# Sequence variants of a minibinder against a DUF2188 domain-containing protein

The target is a DUF2188 domain-containing protein from Actinomycetes, possibly a single domain of it.

Target sequence: MSESSTWWWRLEGPDGSEVQPEQRQEFPTRSDAESYVGEAYVELADAGVAAVTLFEDDRLVYGPMSLSAEA

Starting binder sequence: PSLREVQIAFERLFIMLPKLKNKFKELQVRLKALEESKNGDPNEIRMVKIILEALKKRIPMIKITLKILKKMIKRMQ

All structures and binding changes described here are computational predictions, not experimental observations.

## Trial 1: Lys19 to Ala

Lys19, on the binder's first helix, has no lasting contact with the target. The Ala variant ranks about level with the parent sequence, meaning the best design so far, and is not kept. Ala makes no lasting contact either, so the long side chain probably contributes little in this design.

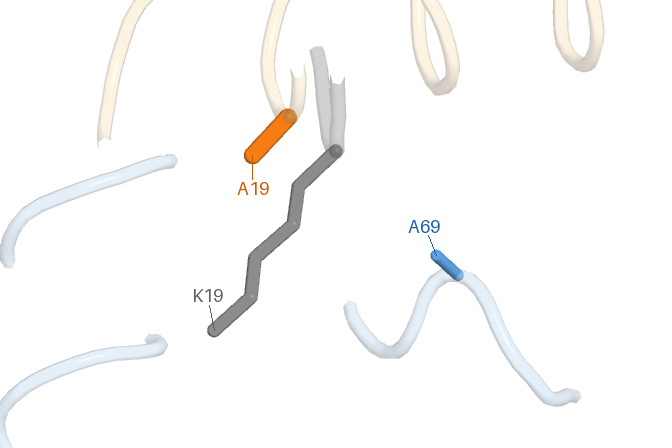
Binder Lys19 to Ala, with the old side chain in gray, the new one in orange and target Ala69 in blue. The close-ups each come from a single predicted structure, whose polar contacts are dashed; a bond that most other predictions lack is treated as absent in the text.

## Trial 2: Leu20 to Tyr

Binder Leu20, also on helix 1, rests against target Val42. With Tyr here, the design ranks far better and becomes the parent sequence. The ring keeps that contact, Tyr20 hydrogen bonds to target Glu43, and binder Met16 and Lys19 now meet target Asp46. Tyr likely suits this spot because it serves both a nonpolar residue and the acidic one beside it.

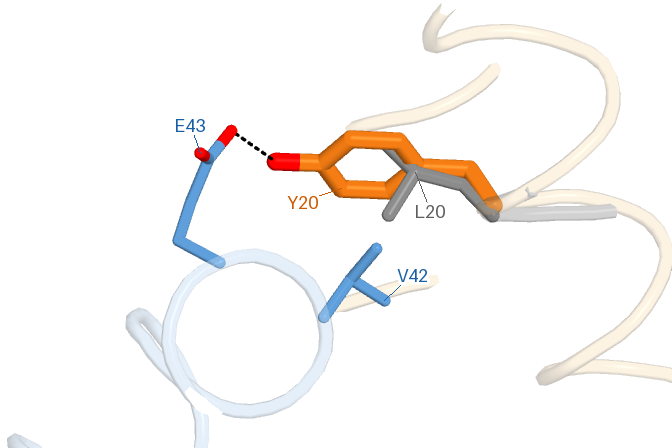
Binder Leu20 to Tyr near target Val42 and Glu43, with the old binder overlaid on the new pose.

## Trial 3: Arg30 to Asn and Asn43 to Gly

Binder Arg30, on helix 1, hydrogen bonds to the backbone of target Ser66. Binder Asn43, on helix 2, lies against target Tyr62 and hydrogen bonds to the target's own Arg30. The double mutant scores far below the parent sequence and is dropped. Asn30 holds no contact, and Gly43 only grazes Tyr62. Either lost hydrogen bond could matter, as could glycine's tendency to loosen helices.

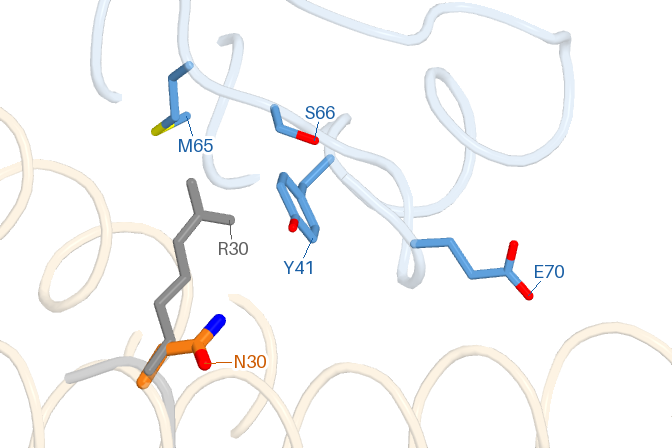
Binder Arg30 to Asn, with target Tyr41, Met65, Ser66 and Glu70.

## Trial 4: Arg30 to Lys

Binder Arg30, the partner of the target's Ser66 backbone, now changes alone. Lys is inferior by the score, so Arg stays. Lys retains the positive charge but scarcely reaches Ser66, suggesting that arginine's length and hydrogen bonding matter beyond its charge.

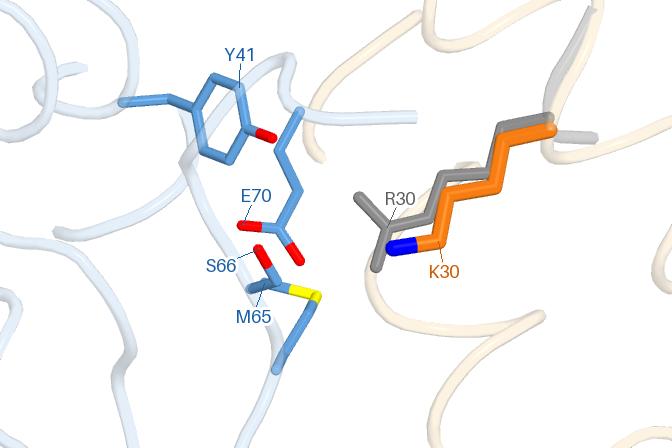
Binder Arg30 to Lys, with target Tyr41, Met65, Ser66 and Glu70.

## Trial 5: Ile51 to Val

On helix 2, binder Ile51 sits against target Tyr41. Val, one carbon smaller, scores above the parent sequence and is carried forward. It touches both Tyr41 and Gly38 of the target, while binder Lys23 loses its contact with Tyr41. A shorter side chain may settle more easily against the target helix, where glycine permits a close approach.

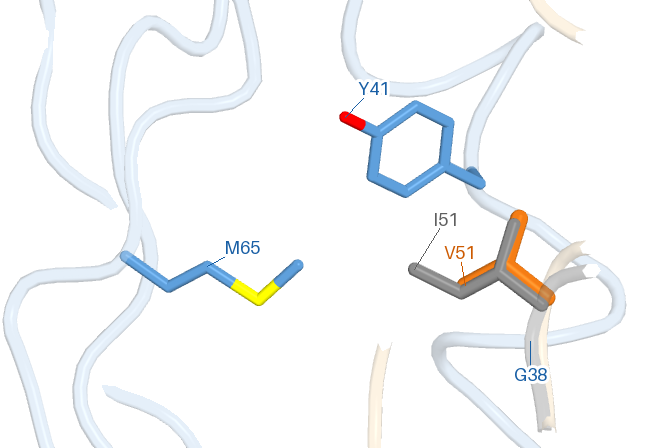
Binder Ile51 to Val, with target Gly38, Tyr41 and Met65.

## Trial 6: Ala54 to Lys

Binder Ala54, about a turn further along helix 2, contacts target Glu39. The Lys variant ranks about the same, and Ala is retained. Lys lies along target Gly38 and Glu39 and hydrogen bonds to Ser35. The cost of ordering a flexible side chain may offset these added contacts.

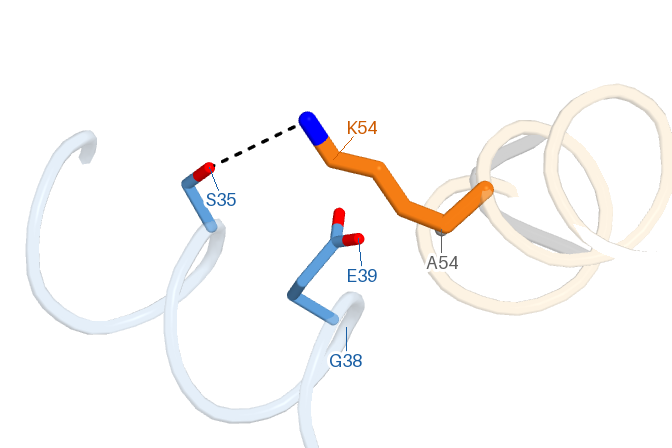
Binder Ala54 to Lys, with target Ser35, Gly38 and Glu39.

## Trial 7: Tyr20 to Met

Binder Tyr20 leans on target Val42 and hydrogen bonds to Glu43. Met ranks worse and is not adopted. It still touches Val42, but the hydrogen bond is gone; binder Val51 also leaves target Gly38, while binder Lys23 returns to target Tyr41. The missing bond and shifted packing plausibly both contribute in this sequence.

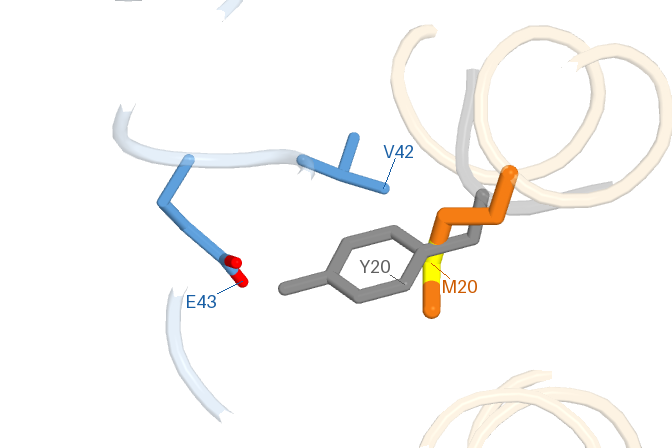
Binder Tyr20 to Met, with target Val42 and Glu43.

## Trial 8: Glu26 to Gln

Binder Glu26, on helix 1, lies near another negative charge, target Glu70. Its neutral counterpart Gln is far inferior by the score and is discarded. Gln rests on target Ala69 and removes the apparent repulsion, so the contacts do not explain the loss.

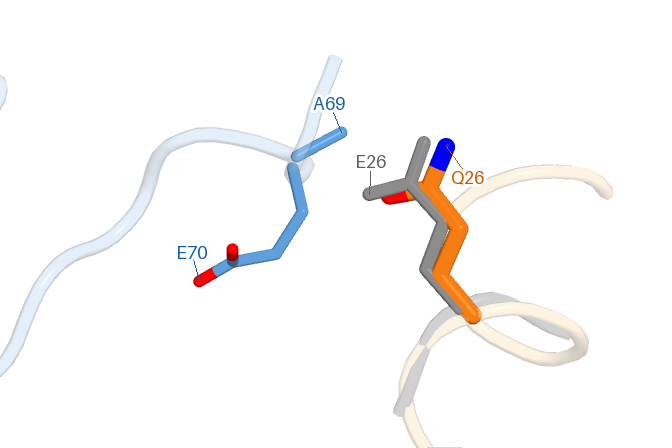
Binder Glu26 to Gln, with target Ala69 and Glu70.

## Trial 9: Glu26 to Met

The same binder glutamate beside target Glu70 is now exchanged for nonpolar Met. This variant scores below the parent sequence, which stays unchanged. Like Gln, Met contacts target Ala69, and again the interface offers no clear reason for the decline.

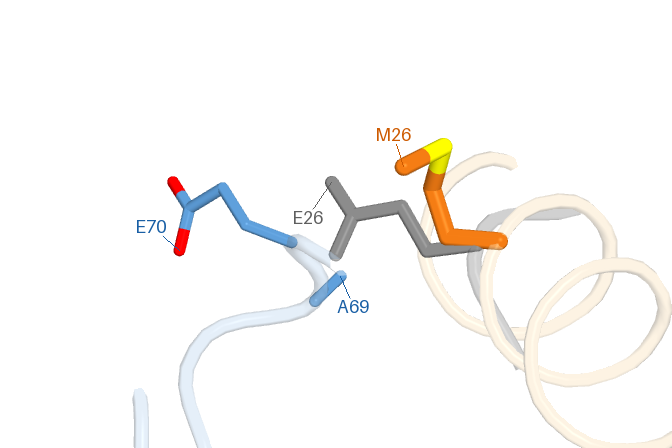
Binder Glu26 to Met, with target Ala69 and Glu70.

## Trial 10: Glu26 to Gly

This mutation removes the binder's side chain near target Glu70 altogether. The design ranks far worse, and Glu26 remains. Gly has no persistent target contact, although binder Lys23 gains one with target Tyr41, and binder Glu44 with target Met65. Glycine may destabilize the helix, but that cannot account for Gln and Met, which both suit helices.

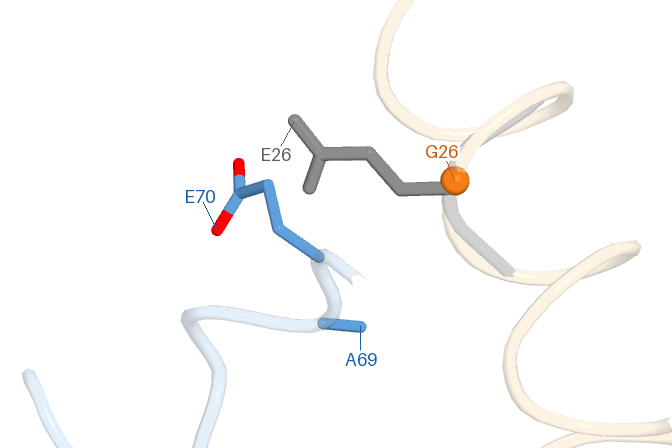
Binder Glu26 to Gly, with target Ala69 and Glu70.

## Trial 11: Val51 to Thr

Binder Val51 fits against target Gly38 and Tyr41. Thr scores about even with it, so Val is kept. Thr preserves both contacts, while binder Lys23 picks up target Tyr41 and binder Glu44 picks up target Met65. Since Thr and Val have nearly the same branched outline, shape seems to count for more here than a purely nonpolar surface.

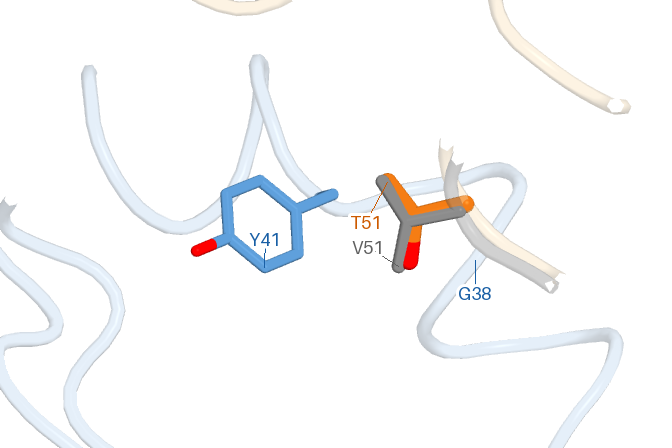
Binder Val51 to Thr, with target Gly38 and Tyr41.

## Trial 12: Lys23 to Ala and Ile62 to Ser

Binder Lys23, on helix 1, currently touches target Val42 and hydrogen bonds to the backbone of target Leu67. Binder Ile62, on helix 2, has no stable target contact. The pair of mutations is superior by the score, and both enter the parent sequence.

Ala23 only brushes Val42, Ser62 remains without a partner, and binder Met16 gains contact with target Glu43. Less bulk at position 23 might let helix 1 settle differently, but an indirect effect of Ser62 cannot be excluded.

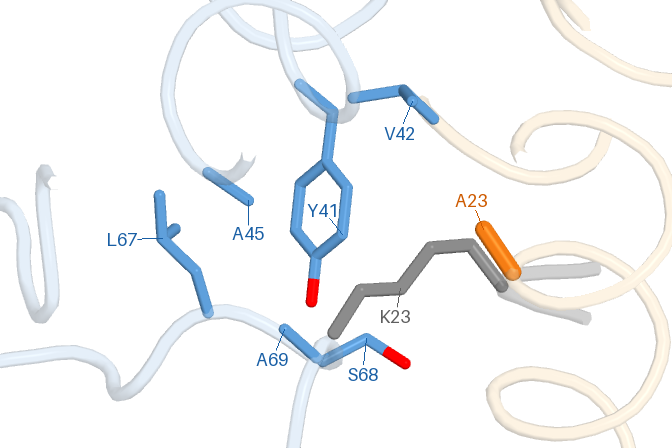
Binder Lys23 to Ala, with target Tyr41, Val42, Ala45, Leu67, Ser68 and Ala69.

## Trial 13: Leu27 to Tyr and Val48 to Ile

Binder Leu27, on helix 1, presses against target Tyr41, while binder Val48, on helix 2, just reaches target Met65. With both enlarged, the design scores far below the parent sequence and is dropped. Tyr27 keeps the Tyr41 contact, adds target Ala69 and hydrogen bonds to the target's Leu67 backbone; Ile48 holds no contact. The added bulk may disturb the fit, though neither mutation can be blamed individually.

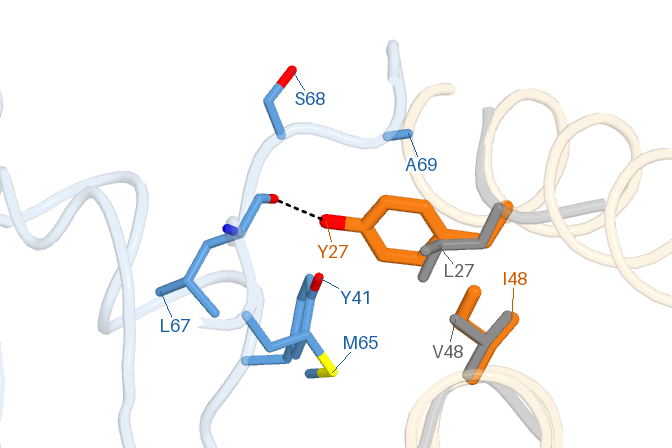
Binder Leu27 to Tyr and Val48 to Ile, with target Tyr41, Met65, Leu67, Ser68 and Ala69.

## Trial 14: Tyr20 to Met and Val51 to Ile

Binder Tyr20 now covers target Val42 and Glu43, hydrogen bonding to the latter, and binder Val51 contacts target Tyr41. The double mutant ranks about level and is not kept. Met20 hardly meets Val42, Ile51 stays on Tyr41, binder Ala23 gains Tyr41, and binder Arg58 loses its salt bridge to target Glu39.

Met20 and Ile51 each ranked worse than Tyr and Val earlier, and the contacts do not explain this tie. Those preferences may depend on the surrounding sequence.

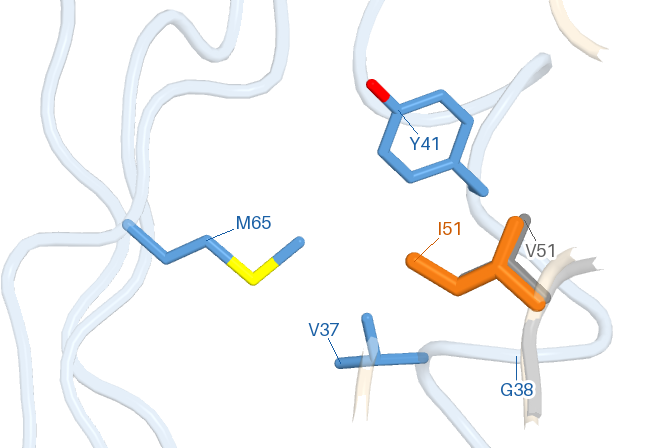
Binder Val51 to Ile, with target Val37, Gly38, Tyr41 and Met65.

## Trial 15: Glu26 to Ser

In the current parent sequence, binder Glu26 only skims target Ser68, Ala69 and Glu70. Ser scores about the same, and Glu stays. Ser makes marginal contact with target Ala69 and Ala71. A negative charge thus appears dispensable here, although the parent sequence has changed since Gln, Met and Gly were tried.

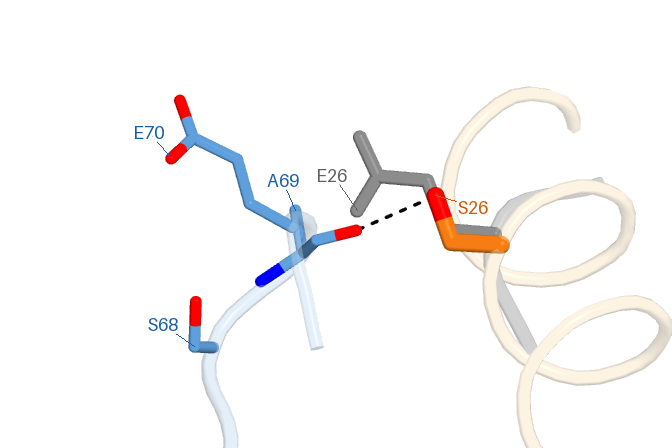
Binder Glu26 to Ser, with target Ser68, Ala69 and Glu70.

## Trial 16: Ala23 to Val and Ala54 to Tyr

Binder Ala23 lightly touches target Val42, and binder Ala54 sits on target Glu39. Enlarging both leaves the rank essentially unchanged, and neither mutation is adopted. Val23 contacts target Tyr41 and Val42, Tyr54 covers target Gly38 and Glu39, and binder Leu55 gains Val42. There seems to be room for these side chains, but no net benefit from filling it.

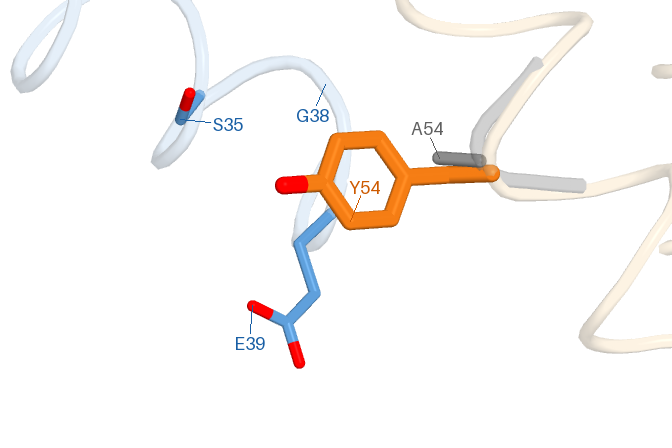
Binder Ala54 to Tyr, with target Ser35, Gly38 and Glu39.

## The final design

The best design overall comes from trial 12. It carries Leu20 to Tyr, Lys23 to Ala, Ile51 to Val and Ile62 to Ser, ranks far better than the start, and has a confidently predicted interface.

Final binder sequence: PSLREVQIAFERLFIMLPKYKNAFKELQVRLKALEESKNGDPNEIRMVKIVLEALKKRIPMSKITLKILKKMIKRMQ

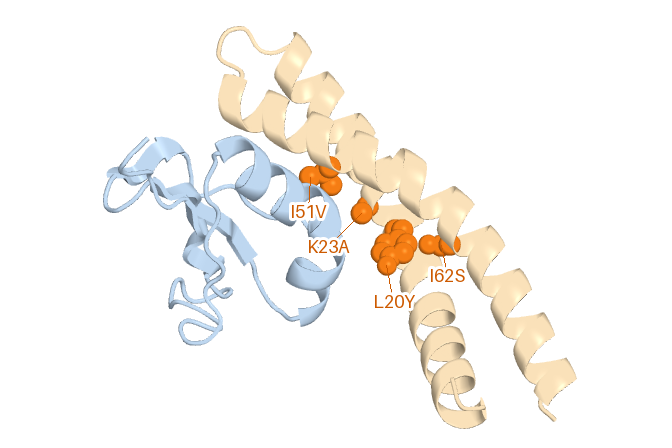
The final complex, with the target in pale blue, the binder in pale orange and side chains that differ from the start as orange spheres.

## What this target wants from a binder

The predictions favor nonpolar packing around target Tyr41 and Val42, bordered by polar contacts. Tyr at binder position 20, which joins packing on Val42 to a hydrogen bond with target Glu43, gives the largest gain. Against Tyr41, the favored design places Leu at position 27 and a small branched residue, Val or Thr, at 51. The preferences at 20 and 51 appear to depend on context. At binder position 30, Arg is favored for reaching the target's Ser66 backbone.

Other modelled contacts are never tested individually. Binder Met47 lies among target Trp9, Glu34, Val37 and Met65, binder Ile50 rests on Glu34, and binder Asn43 and Glu44 meet target Tyr62. Positive binder residues form salt bridges with the target's acids: Arg12 and Lys19 with Asp46, Arg46 with Glu34, and Arg58 with Glu39 and Glu43.

On the binder, the predictions favor Ala23 and Ser62 as a pair and show no gain from the larger residues tried at 54. They argue against Lys at 30, Asn30 combined with Gly43, Tyr27 combined with Ile48, and Gln, Met or Gly at 26. Neither adding contacts nor removing an apparent charge clash is enough by itself to improve predicted binding.